# Recognition of a TraR/DksA Family Regulator by a Minibinder

The target is a TraR/DksA family transcriptional regulator from Vibrio ishigakensis.

Target sequence: MTMRAHPDAELMSTEVETISNSLLSLKEEIDAQNSVHLANAMKKYDCSLTDFADAASQSEQSYKSLILLNNNKEKLRLVERAIAKLKKGTYGVSELTGMPIPFERLKLVPWATTCIND

Starting binder sequence: SDEERRERIRKLTASIEAKERLLAELERIARQGPSKSPRLRDIITLLQALIADDIADLAELRR

Predicted complex (target, then binder):
Amino acid sequence: MTMRAHPDAELMSTEVETISNSLLSLKEEIDAQNSVHLANAMKKYDCSLTDFADAASQSEQSYKSLILLNNNKEKLRLVERAIAKLKKGTYGVSELTGMPIPFERLKLVPWATTCIND
Amino acid sequence: SDEERRERIRKLTASIEAKERLLAELERIARQGPSKSPRLRDIITLLQALIADDIADLAELRR
Repeated sequence: MTMRAHPDAELMSTEVETISNSLLSLKEEIDAQNSVHLANAMKKYDCSLTDFADAASQSEQSYKSLILLNNNKEKLRLVERAIAKLKKGTYGVSELTGMPIPFERLKLVPWATTCIND
Repeated sequence: SDEERRERIRKLTASIEAKERLLAELERIARQGPSKSPRLRDIITLLQALIADDIADLAELRR
């Protein structure tokens, strides 16, 4: 699959390659993190017959794990959308204005959909 | 690609099934003692939302 920027974007092919590698690496990292968060949330409530405080602590830990999973789901959506734009050749322009998003912004936030001043 | 799409469908289906198993277990616990786990209702609500999102994503992949 060839990764391409939008024709109106101001990105060199080496910059597109850098961004693509960052997005693919980030996707793999998020997928791995989500597997861990789900496994942690799935740890069975080991309801000790002797300790209500342990049940409460496990419930809080499961909730925190699901919150982390939920937060990563939004980030994963943004990353996957950016990868889809690269596959379609629409990456690198603001969704609000159509203007080029600077490489220095995309280097740091490769899933950005707008310029900072938008 | 069709291979990439099929793999994504397989992974998403497995994720939904895992989350549904967790949801069923949490609902069973809720019936036994709702006061034992102060976050249990919040967990169930959040998990239901995550499953709904995955189901919507799966539907989009199968369009």

All structures and effects described here are computed predictions, not measurements, and real binding may differ.

## The middle of each binder helix

The first candidate makes the replacement K19R in binder helix 1, where lysine lies against target L38 and L69. Predicted binding is reduced, so the starting design remains the parent, the best design so far and the basis of the next candidate. The variant cannot be placed reliably on the target, but a broad, charged guanidinium group may be a poor partner for two leucines.

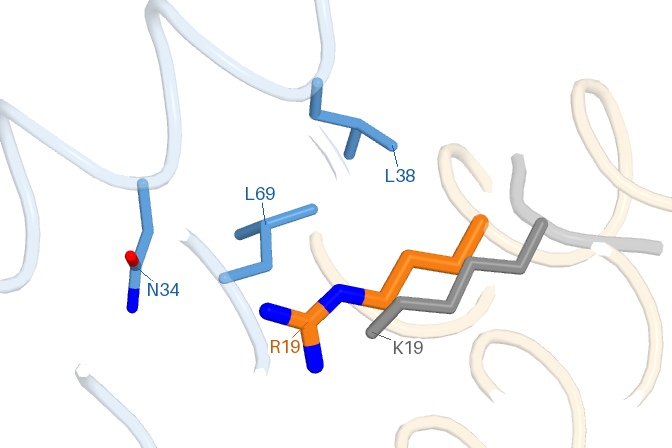
Binder K19R, with the old side chain in gray, the new one in orange, and target N34, L38 and L69 in blue. These views use one predicted model apiece and draw its polar contacts as dashes; the description keeps to bonds found in a majority of the models.

One turn along, L22A shortens a leucine that rests on target A41 and M42. The replacement is predicted to destabilize the complex. No dependable structure emerges, though alanine probably leaves this nonpolar patch poorly covered.

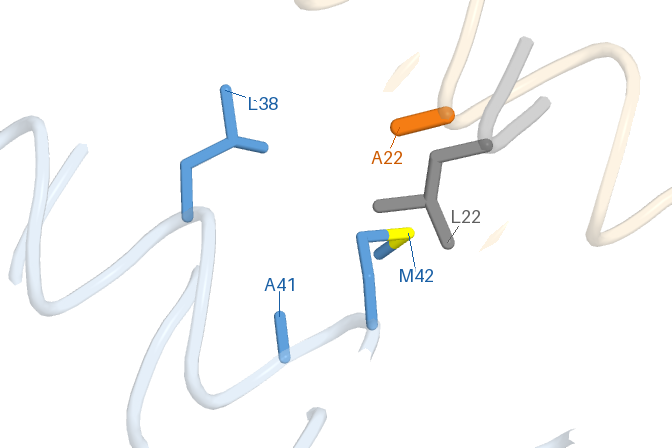
Binder L22A beside target L38, A41 and M42.

In helix 2, L50I and D54A together alter a leucine touching target N70 and K73 and an aspartate that forms a salt bridge with the same K73. Predicted binding is reduced. The binding geometry is uncertain, and while the missing charge pair is a plausible cause, this candidate cannot separate the two replacements.

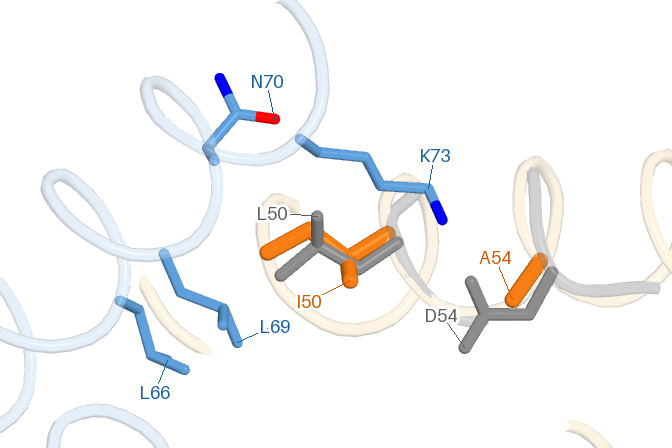
Binder L50I and D54A, overlaid on the parent's pose, with target L66, L69, N70 and K73.

## Around target Y45 and N70

E25K reverses the charge of a helix 1 glutamate that only grazes target K44. Predicted binding is essentially unchanged, and the parent stays. The lysine lies against target Y45, hydrogen-bonds to its backbone and forms a salt bridge with target D46. These contacts bring no evident gain, perhaps because ordering a flexible side chain and stripping away its water offsets them.

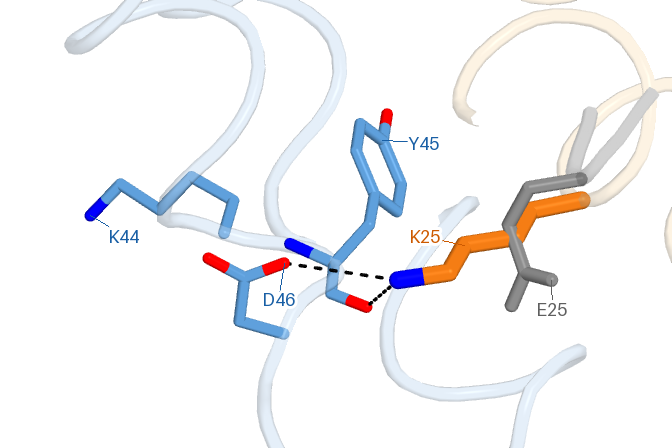
Binder E25K with target K44, Y45 and D46.

The next candidate combines I29M, at a helix 1 residue touching target Y45, with A49K, at a helix 2 residue that has no steady partner. Predicted binding is improved, and this design becomes the parent. Methionine keeps the contact with Y45, while lysine adds a hydrogen bond to target N70. A more adaptable fit against the ring, the new polar contact, or both could be responsible.

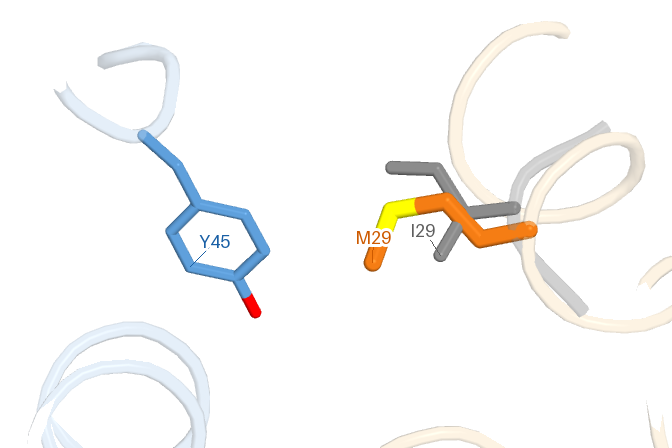
Binder I29M next to target Y45.

## The contact face of helix 2

D53Q removes the charge from an aspartate that, in this parent, only brushes target K73 and R77. The change is predicted to destabilize the complex and leaves its arrangement unresolved. Such faint contacts explain little, although attraction between an acid and two basic residues can act without close touch.

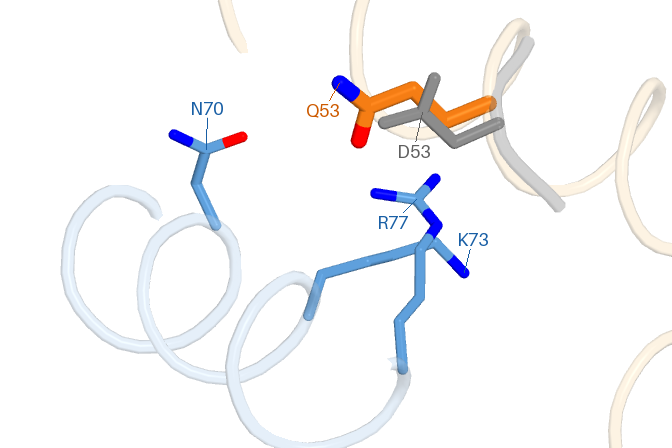
Binder D53Q near target N70, K73 and R77.

R39L and D54P come as a pair: binder R39 lies against target Y63 and forms a salt bridge with E60, while binder D54 pairs with target K73. Predicted binding is greatly reduced. There is no trustworthy pose to inspect, but neither new residue can form a salt bridge. Proline also lacks the amide hydrogen that a helix relies on, so the loss may have several sources.

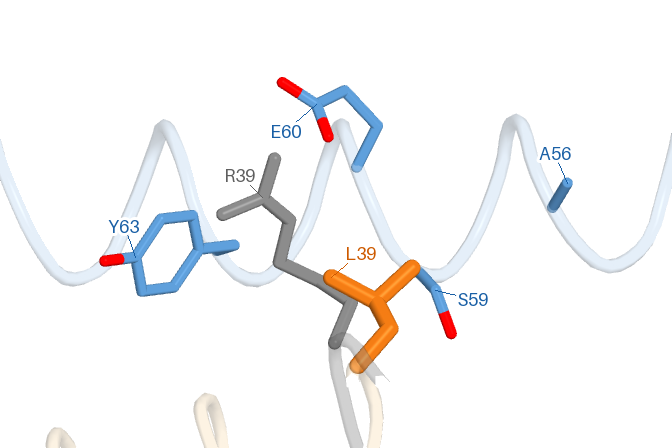
Binder R39L, superimposed on the parent's pose, with target A56, S59, E60 and Y63.

Binder D57 forms salt bridges with both target K73 and R77, and D57A cuts its side chain to a methyl group. Predicted binding is reduced. Although the variant's contacts cannot be assigned, the result suggests that this basic patch favors an acidic partner.

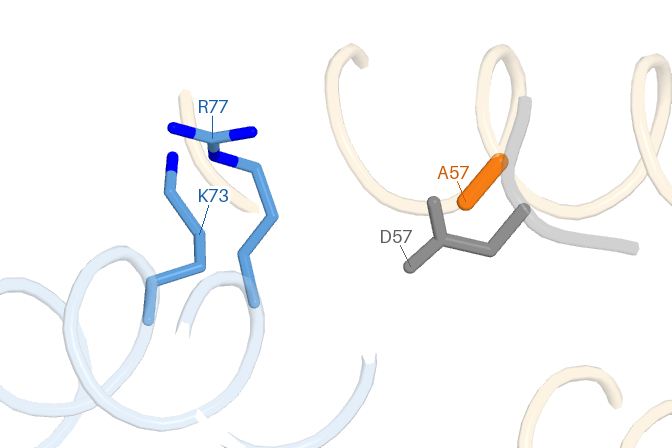
Binder D57A opposite target K73 and R77.

K49E puts an acid in place of the recently acquired lysine, which hydrogen-bonds to target N70. This reversal is predicted to destabilize the complex. Where the glutamate settles is unclear. It cannot donate a hydrogen bond as lysine does, and nearby target E74 may repel it.

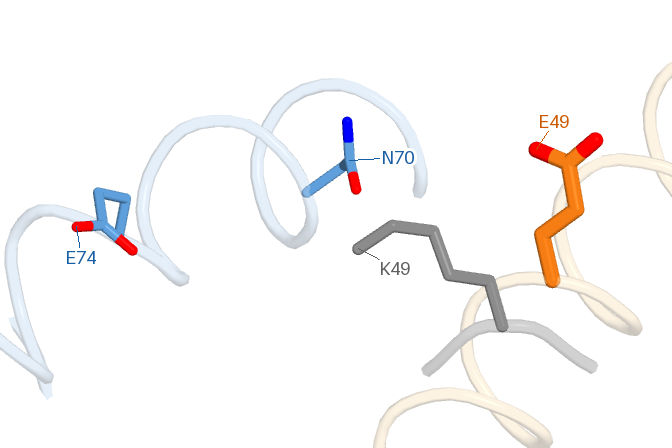
Binder K49E with target N70 and E74.

L47R replaces a leucine that sits against target L66. Predicted binding is sharply reduced, and the binder finds no well-defined position. A likely reason is that arginine brings a bulky, strongly hydrated charge into a largely nonpolar part of the interface.

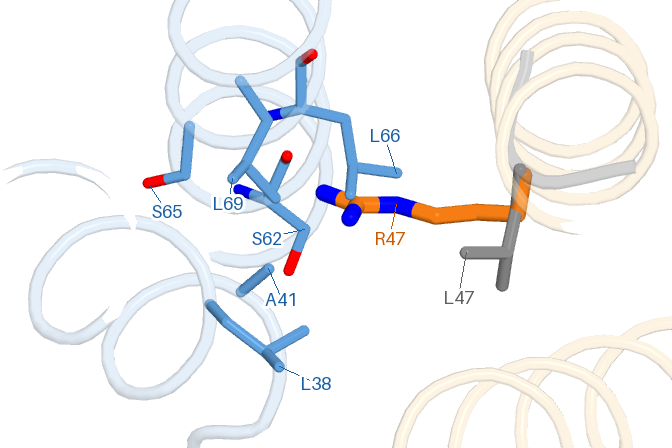
Binder L47R, laid onto the parent's pose, among target L38, A41, S62, S65, L66 and L69.

R39L returns, now with L46A. The arginine engages target E60 and Y63, and the leucine nestles among target Y63, L66, I67 and N70. Together the replacements are predicted to destabilize the complex severely, leaving no reliable structure. Losing a salt bridge and a central hydrophobic side chain could account for this, but R39L is never tested alone, so its share is unknown.

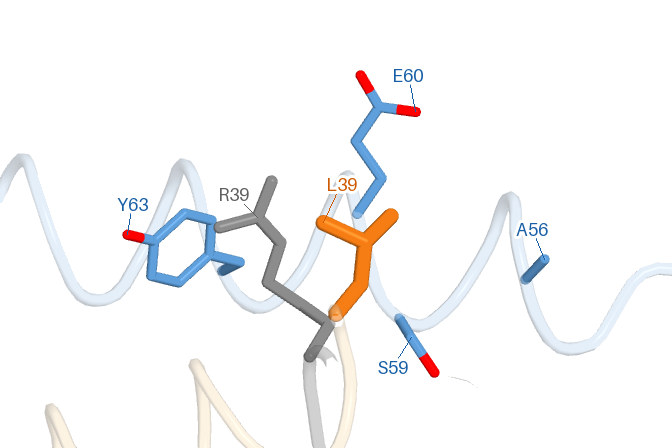
Binder R39L beside target A56, S59, E60 and Y63.

D42A trims another binder residue that leans on target Y63. Predicted binding is reduced for this candidate. With the new geometry in doubt, one possibility is that alanine covers less of the tyrosine. Whether the charge also matters is unresolved.

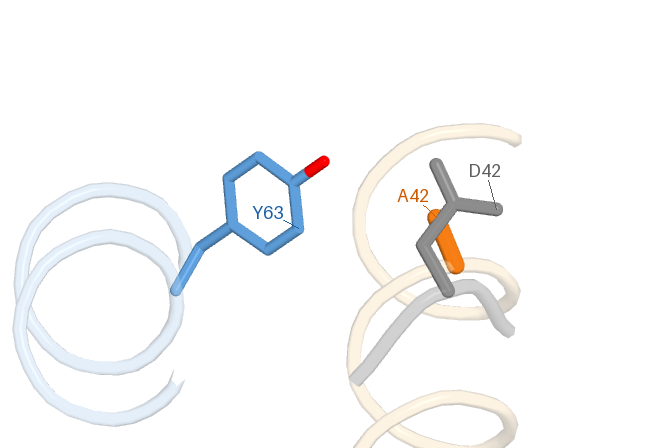
Binder D42A next to target Y63.

L50T exchanges a leucine, here touching target L66 and N70, for a smaller residue bearing a hydroxyl. The result is a large reduction in predicted binding, with no clear docking arrangement. Threonine offers less nonpolar surface and favors helices less, and either property could weaken the packing.

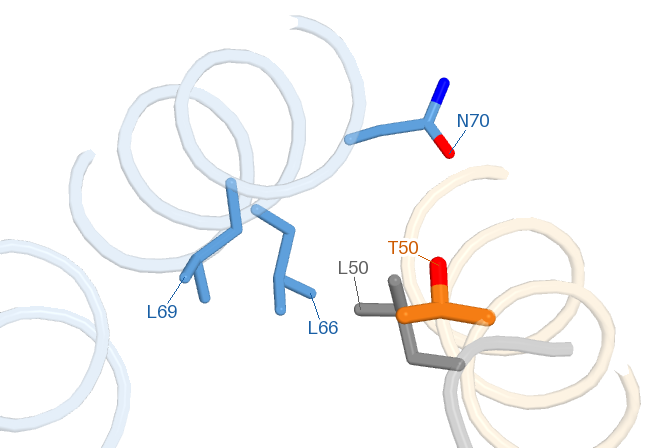
Binder L50T with target L66, L69 and N70.

I43V takes one carbon from an isoleucine in contact with target S59 and Y63. Predicted binding stays about the same, and the replacement is not kept. Valine touches target S62 and Y63, apparently preserving enough packing. Elsewhere, binder E25 gains a salt bridge with target K44, while binder M29 loses contact with target Y45.

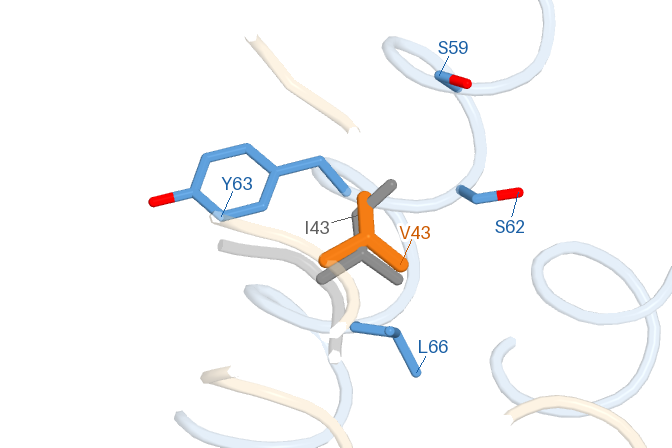
Binder I43V among target S59, S62, Y63 and L66.

## The nonpolar surface around target L38, M42 and L66

L22F introduces an aromatic ring where leucine meets target A41 and M42. Predicted binding is greatly improved, making this candidate the new parent. Phenylalanine touches the same two residues, and binder L47 loses its contact with target L66, so the list of partners does not explain the gain. Taken with L22A, the result suggests that a larger nonpolar side chain fills this site more completely.

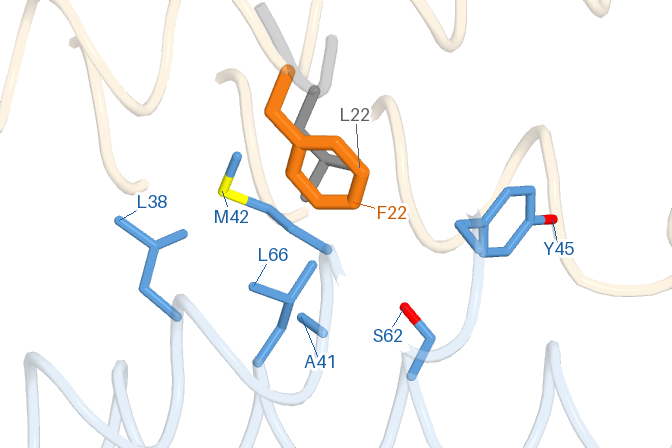
Binder L22F with target L38, A41, M42, Y45, S62 and L66.

L50I is now made alone, at a leucine that lies against target L66, L69 and N70. It leaves predicted binding effectively unchanged, and the parent keeps leucine. Isoleucine holds the same partners, and binder L47 regains target L66. Since isoleucine and threonine are both beta-branched, the loss with L50T more likely reflects size or polarity. The result also points to D54A as the costly half of the earlier L50I and D54A pair, though the parent has changed since then.

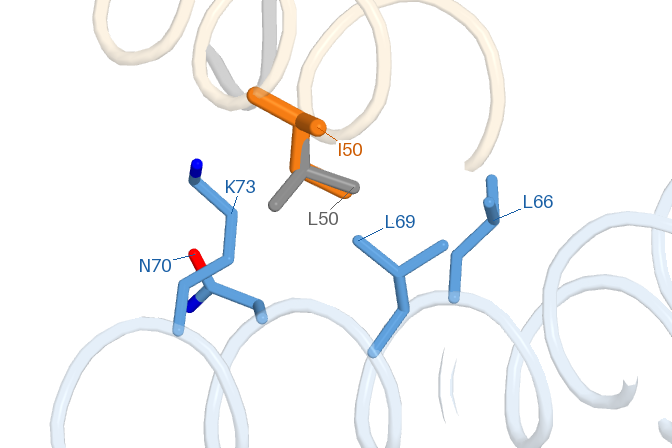
Binder L50I beside target L66, L69, N70 and K73.

K19M puts an uncharged chain of similar length in place of the lysine resting on target L38. This replacement is predicted to stabilize the complex and is carried forward. Methionine still touches L38. Elsewhere, binder L47 regains target L66 and binder L50 reaches target K73, while binder D57 loses its salt bridge to K73. Read alongside K19R, the gain suggests that the site favors a flexible nonpolar chain with no charge to desolvate.

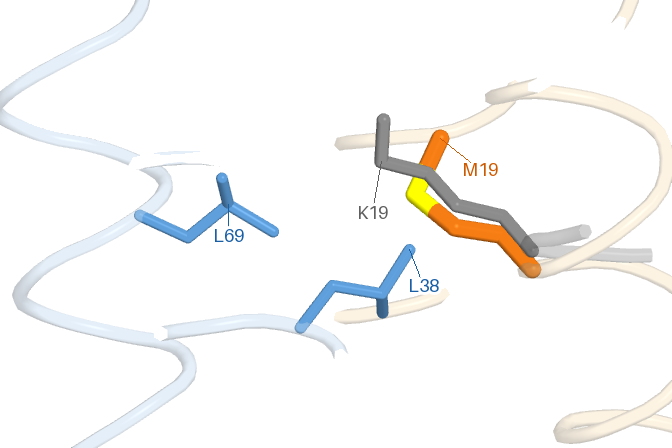
Binder K19M with target L38 and L69.

## The interface as a whole

The best design carries K19M, L22F, I29M and A49K, and its predicted binding is greatly improved over the start, with a confidently modelled interface.

Final binder sequence: SDEERRERIRKLTASIEAMERFLAELERMARQGPSKSPRLRDIITLLQKLIADDIADLAELRR

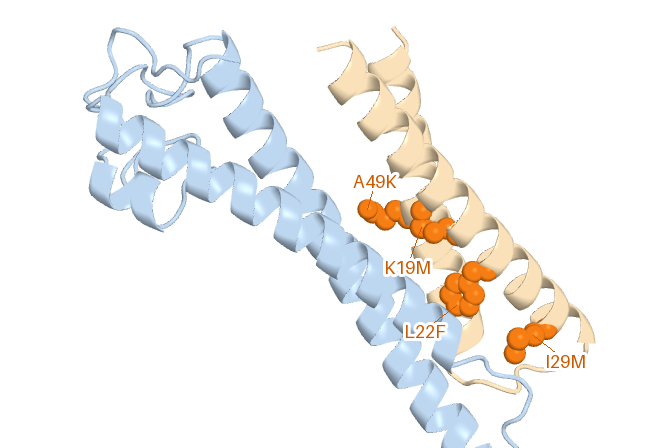
The final complex, with the target in pale blue, the binder in pale orange and the side chains that differ from the start as orange spheres.

The predictions favor a nonpolar center built from both binder helices. On helix 1, this means a large hydrophobic residue such as F22 over target A41, M42 and Y45, and an uncharged M19 against target L38. On helix 2, I43, L46, L47 and L50 gather around target L66. Valine is tolerated at binder position 43 and isoleucine at 50, while the case for L46 rests on its contacts and a double replacement.

Around this center, the predictions favor complementary polar residues: acids at binder positions 53, 54 and 57 near target K73 and R77, binder D42 against target Y63, and probably binder R39 opposite target E60. Binder M29 and K49, facing target Y45 and N70, are favored as a pair. Binder E4, R8 and K11 form modelled salt bridges with target K87, E80 and D31, respectively, but their importance is untested.

The changes to avoid in the binder are a positive charge at 19 or 47, a small side chain at 22 or 42, a small polar one at 50, an acid at 49, and neutralizing the acids that face the target's basic patch. Proline within helix 2 is also suspect. Extra polar contacts at position 25 bring no predicted benefit, whereas the largest predicted gain comes from enlarging a nonpolar side chain that already touches the target.